# A minibinder against the exodeoxyribonuclease 7 small subunit

Target, the exodeoxyribonuclease 7 small subunit from Bacillota: MDFEEALGRLEVIVRKLEAGDIKLDEALQLFEEGVKLSRHCASLLDQVEKRIQLLVGVEDGEPVVEEFDNPPPGVA

Starting binder: MSEEERRERRERERAILAEIKRARRELYSLIPEAEELGEEIRRMARRPPEVSPEILRAMRSILRLNIGKLREIADLIGKF

Predicted complex (target, then binder):
């Protein structure tokens, strides 16, 4: 599932939760799917960002670049 | 291109990456909060089966925040 598709599904889930006539089990299932989609989208963007950091770092040449661009793995 | 133009491009790229880093930190704070909310609600599901408007509002709100940060990061990436 690509980023735009996953983001589109996430928006659909929010609309379903807005409908208001929903049972707790159904709302929870939709919400948990939304959280999984959020994490999936974040992972896809992380991969693109890492590639961009590599390209920018190569163009910087020698200068020391501030490190730690990524969050600690245990938090995500 | 001139050396000055290359320097300005690198500074711009670094500024964009700093903005991405900030937005990503916020997103990675929001996602665990959303997971914790879901776990808390799952524990409550062993009690009354109905969902309160406050719970639905919290579910919608945190997912909207996630969507907003995801779009913000994607837009910043698109500037490269």
């Amino acid at each position: 599932m690509d980023f735009e598709e996953a983001l589109g599904r996430l928006e659909v889930i929010v609309r379903k939760l807005e409908a208001g006539d929903i049972k707790l089990d159904e709302a929870l299932q939709l919400f948990e799917e939304g959280v999984k989609l959020s994490r999936h989208c974040a992972s896809l963007l992380d991969q693109v960002e890492k590639r961009i950091q590599l390209l920018v770092g190569v163009e910087d040449g020698e200068p020391v670049v501030e490190e730690f661009d990524n969050p600690p793995p245990g938090v995500a | 291109m001139s050396e000055e133009e290359r320097r300005e491009r690198r500074e711009r790229e670094r500024a964009i990456l700093a903005e991405i880093k900030r937005a990503r930190r916020e997103l990675y704070s929001l996602i665990p909060e959303a997971e914790e909310l879901g776990e808390e609600i799952r524990r409550m599901a062993r009690r009354p089966p109905e969902v309160s408007p406050e719970i639905l509002r919290a579910m919608r709100s945190i997912l909207r925040l996630n969507i907003g940060k995801l779009r913000e990061i994607a837009d910043l990436i698109g500037k490269f």

All structures and effects on binding here are a model's predictions, plausible but not measured.

## Contacts along both binder helices

The first step combined Y28M, I31E and R64F, and scored far below the starting design. Binder Y28 had rested on target A42 and hydrogen-bonded to D46, whereas methionine found no lasting partner. E31 formed a salt bridge with target R39 but gave up the isoleucine's contact with S38. F64 only grazed target V14 and could not keep the salt bridge to E18. Any of these losses may have mattered, and the starting design remained the incumbent.

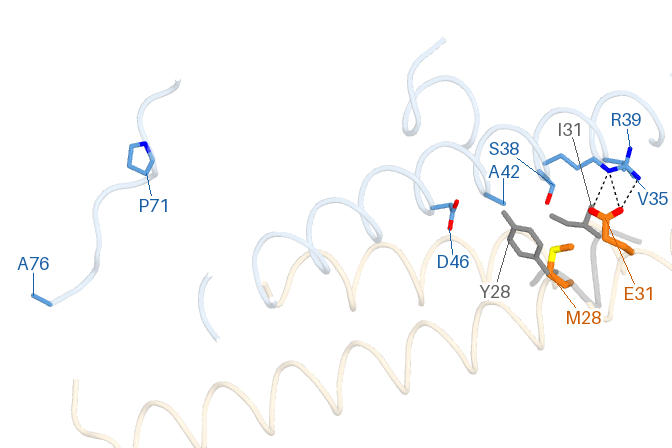
I31E and Y28M near target S38, R39, A42 and D46, with old side chains in gray, new ones in orange and target residues in blue. Here and below, any dashes link polar atoms that lie close in one sampled model; some don't hold up in repeat predictions, and the text doesn't count them.

L56F with R60I was predicted to boost binding, and the pair was carried forward. Binder L56 had touched target L17, G20 and I22, while the phenylalanine settled against A27. I60 lay against target L17 and E18, as the arginine had. A ring and a branched hydrocarbon plausibly suited this largely nonpolar patch, though their contributions could not be separated.

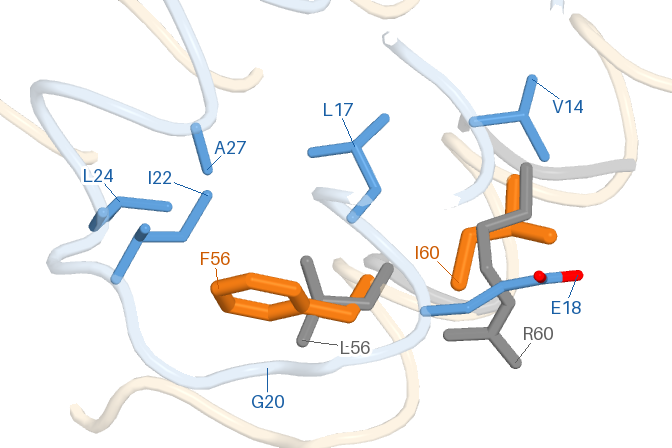
L56F and R60I beside target L17, E18, G20, I22 and A27.

## The middle of the interface

M59V and L70M together scored below the incumbent. Binder V59 still met target F31, and M70 added target S38 and L45 to the leucine's contacts with F3, L7 and C41. Elsewhere, however, binder A34, L37 and R42 came away from target V35, F31 and L28, respectively. The shorter side chain at 59 or the more flexible one at 70 may have altered how the helices sat.

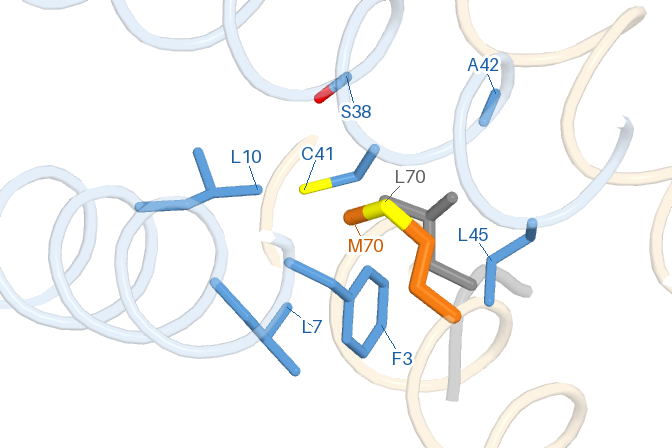
L70M among target F3, L7, S38, C41 and L45.

The next step, L63Y plus L70R, was predicted to diminish binding sharply. The model could not place this binder with confidence, so no new contacts could be read. Binder L63 had nestled among target V14, F31 and G34, and L70 among F3, L7 and C41. A bulky polar ring and a positive charge were probably hard to accommodate in such nonpolar sites.

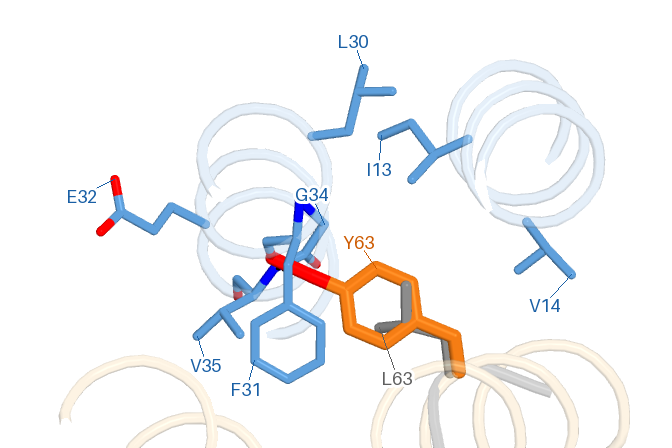
L63Y with target V14, F31, G34 and V35.

A34M with E35Q scored far below the incumbent. Binder M34 touched target V35, as alanine had. Q35 lost its own contact with V35 and held target R39 through a hydrogen bond in place of a salt bridge. Farther off, the bridge from binder R9 to target E59 also disappeared. Weaker charge pairing or crowding by methionine could have contributed, but neither clearly explained so large a drop.

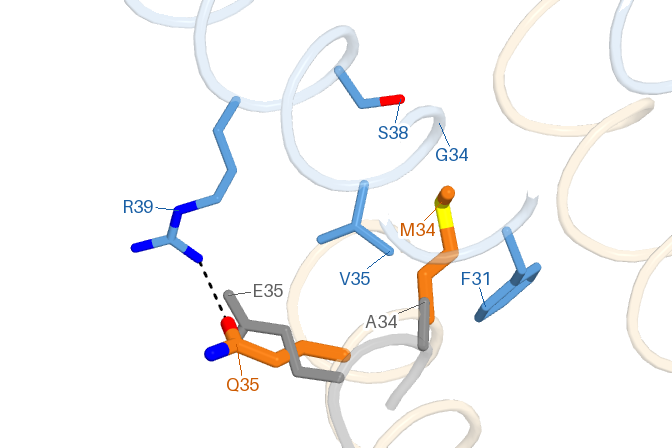
A34M and E35Q facing target V35 and R39.

Substituting E13M and L63M left the score about level, and the incumbent stayed. Binder M13 kept its contact with target V56 and removed a negative charge from beside E59, with no evident net gain. M63 reproduced the leucine's contacts with target V14, F31 and G34, suggesting that this site accepted a flexible nonpolar chain of similar size. Binder N66 lost its hydrogen bond to target S38 without apparent cost.

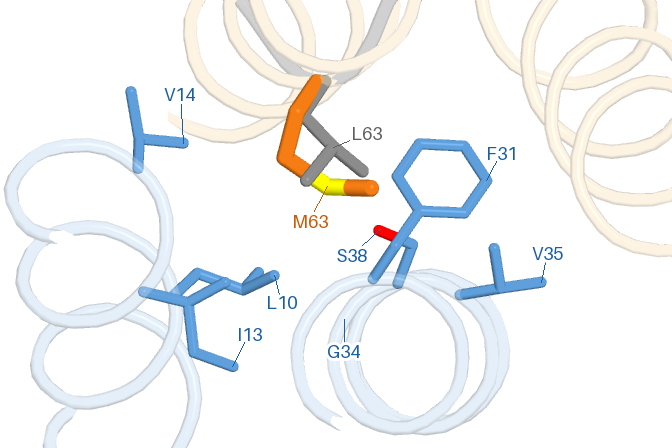
L63M near target V14, F31 and G34.

## The binder's terminal segments

I55V, I77P and F80L were together predicted to diminish binding greatly. Binder position 55 had no consistent target partner with either residue. I77 had rested on target V48 and I52, and proline lost both, while L80 left I52 and merely brushed V48. Proline lacks the backbone hydrogen-bond donor that a helix needs, so it may have unsettled the end of helix 2.

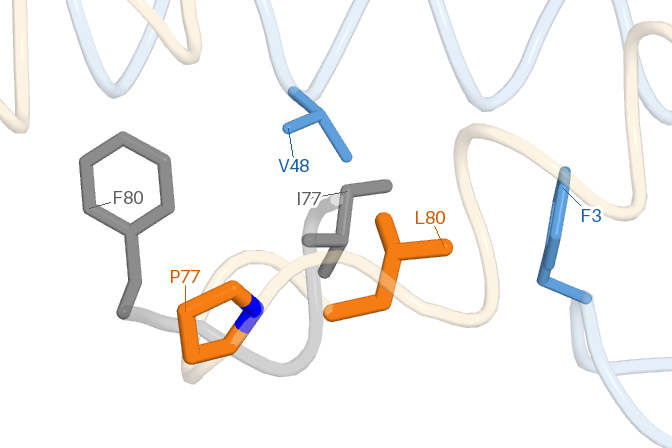
F80L and I77P with target F3 and V48, the old binder laid onto the new pose.

The step with R9E, L17R and I73P also scored far below the incumbent. Reversing the charge at binder position 9 removed the salt bridge to target E59. R17 reached target E49, I52 and Q53, where leucine had only skimmed I52. P73 still touched target L45, but binder I77 lost I52. The broken charge pair and a proline within helix 2 were both plausible causes.

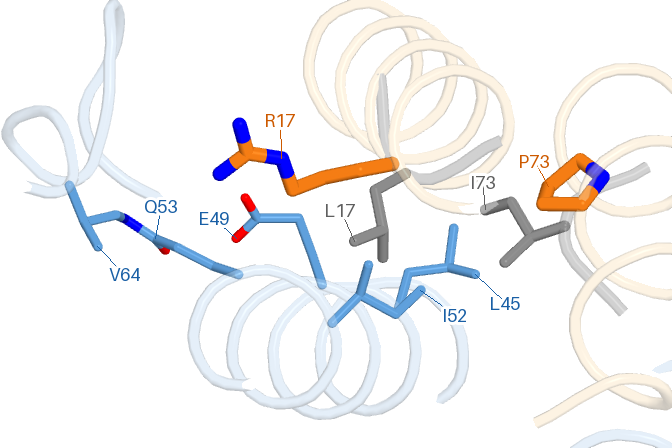
L17R and I73P near target L45, E49, I52 and Q53, the old binder laid onto the new pose.

## Charged edges and neighboring nonpolar sites

G38A, V51I and R71I left predicted binding essentially unchanged and were not kept. The methyl group of binder A38 firmed up a faint contact with target F31, and I51 sat on target L24 just as valine had. I71 retained target L7 but lost the salt bridge to E11. That bridge was either dispensable or offset by the other substitutions.

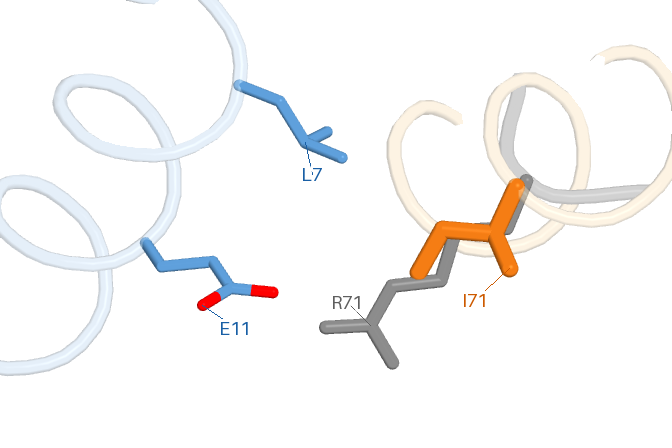
R71I beside target L7 and E11.

Pairing R42Y with I73W gave a design that scored below the incumbent. Binder Y42 still leaned on target L28 but could not replace the arginine's salt bridge with E32. W73 spread from target L45 onto A42, D46 and E49. The wider footprint brought no net benefit, perhaps because the ring lay against acidic side chains or because the lost bridge outweighed it.

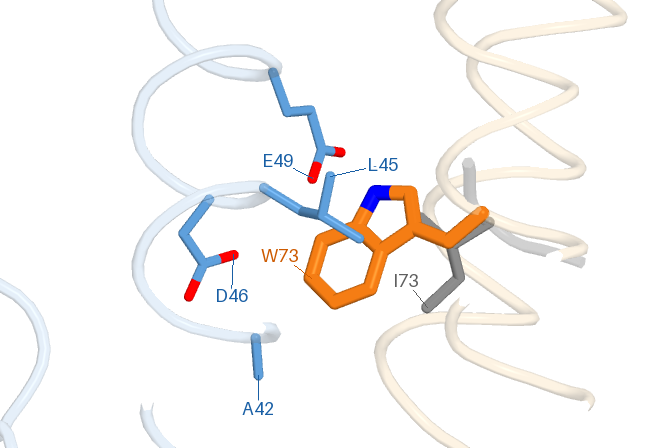
I73W against target A42, L45, D46 and E49.

A large fall in predicted binding followed L27Y, R42S and I67V. Binder Y27 kept target A42 and added a hydrogen bond to the backbone of S38. S42, however, was too short to do more than graze target L28 and E32, and V67 held L10 and E11 but lost L7. Shortening these side chains probably cost more than the hydrogen bond returned.

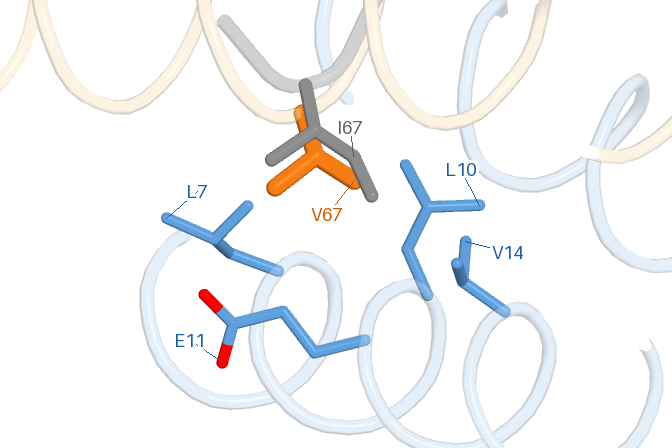
I67V near target L7, L10, E11 and V14.

## The end of helix 2 and its surroundings

M44L, N66I and I77L scored above the incumbent and all were carried forward. Binder position 44 made no sustained target contact before or after. I66 gave up the asparagine's hydrogen bond to target S38 and scarcely reached that residue. L77 kept target V48 and I52 while adding L45 and E49. Leucine's better reach and its preference for helices offered a likely explanation, although no substitution was tested alone.

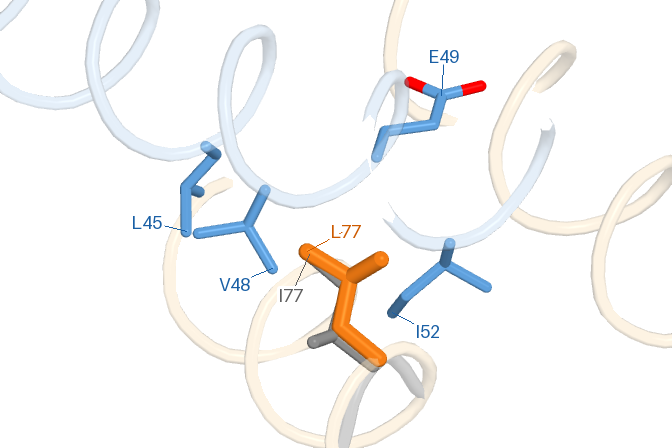
I77L against target L45, V48, E49 and I52.

R14I with F80R was predicted to diminish binding. Binder R14 had no stable partner in the incumbent, and isoleucine made only a glancing contact with target V56. F80 had covered target I52 and V56, whereas arginine kept only I52. A charged side chain was presumably a poorer cover for this nonpolar patch.

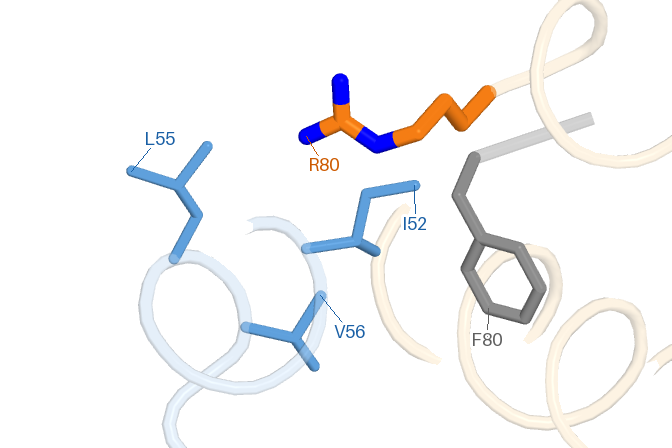
F80R near target I52, L55 and V56.

The R42Q and F80Y design scored below the incumbent. Binder Q42 stayed on target L28 but lost the salt bridge to E32, while Y80 preserved the ring's contacts with target I52 and V56. Tyrosine, serine and glutamine at 42 had each removed that bridge in a lower-scoring design, which suggested that it mattered, though each came with other substitutions.

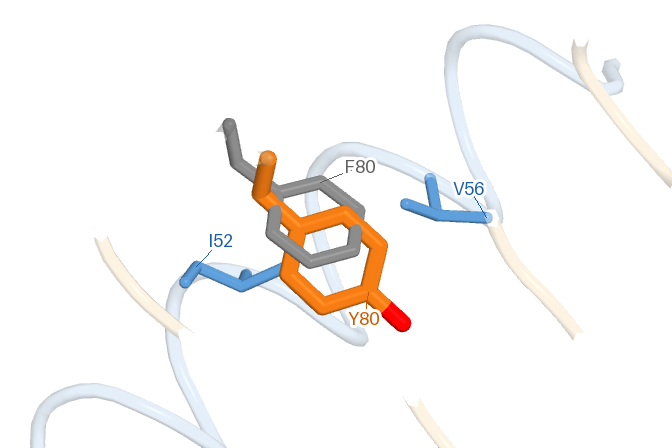
F80Y beside target I52 and V56.

R24L, P49T and L70I were predicted to boost binding, making this design the incumbent. Binder L24 traded the salt bridge with target E49 for packing against D46 and E49, and nearby binder K21 gained a hydrogen bond to target Q53. Position 49 of the binder stayed off the target. I70 added target F3 and L45 to L7 and C41, although binder L77 lost I52. Methionine at 70 had also reached these residues in a lower-scoring design, so any advantage of isoleucine may have come from its compact, branched shape.

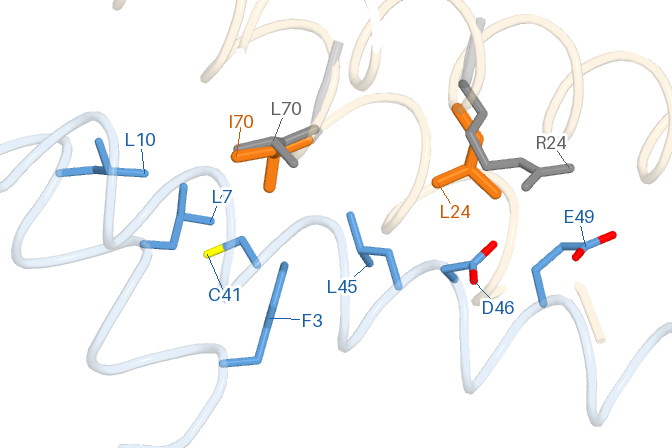
L70I and R24L with target F3, L7, C41, L45, D46 and E49.

A23L, I62L and R71K scored about even with the incumbent and were not adopted. Binder position 23 remained out of steady contact, and L62 lost the isoleucine's contact with target F31. K71 preserved both the contact with target L7 and the salt bridge to E11. Together with the earlier isoleucine variant, this suggested that position 71 was tolerant.

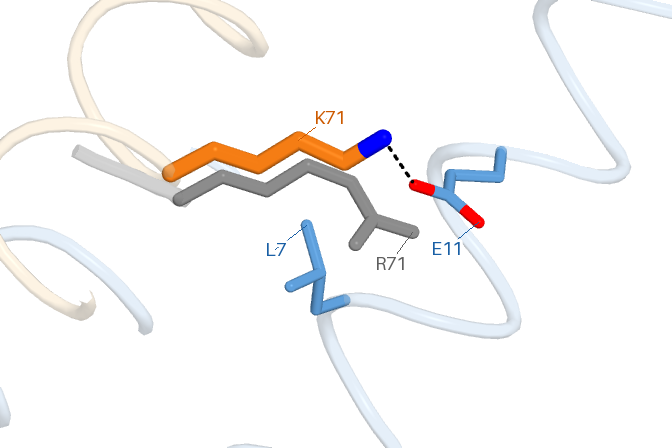
R71K next to target L7 and E11.

## The whole interface

The best design carried R24L, M44L, P49T, L56F, R60I, N66I, L70I and I77L. It scored far above the start, with a confidently predicted interface.

Final binder: MSEEERRERRERERAILAEIKRALRELYSLIPEAEELGEEIRRLARRPTEVSPEIFRAMISILRLIIGKIREIADLLGKF

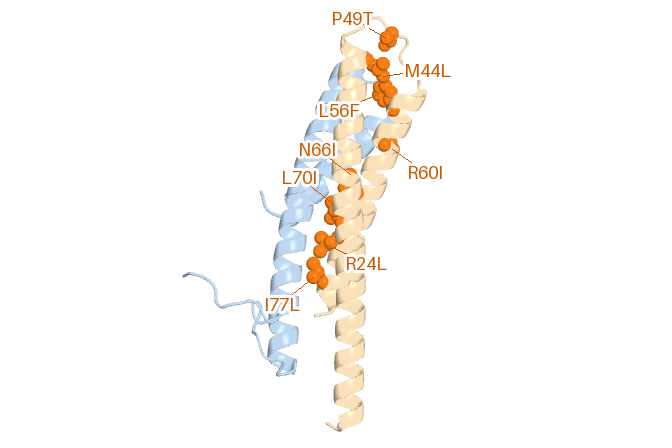
The whole final complex, with the target in pale blue, the binder in pale orange and side chains that differ from the start as orange spheres.

The predictions favored a nonpolar stripe along binder helix 2: F56 and I60 near target A27 and L17, M59 and L63 on F31, I67 on L10 and V14, and I70 among F3, L7, C41 and L45. Leucine at 77 and phenylalanine at 80 extended it over target V48 and I52. On helix 1, they favored nonpolar L24, Y28 and I31 along target E49, D46, A42 and S38, flanked by charge pairs from binder E35 to target R39 and binder R42 to target E32. Binder R64 also paired with target E18, while the bridge from R71 seemed less important.

Because substitutions always came in groups, these preferences remained inferences. The predictions argued against proline in helix 2, charged or bulky polar residues at 63 and 70, shorter side chains at 59 and 67, and removing the charges at 35 and 42. They also gave no reason to enlarge a side chain simply so that it touched more of the target.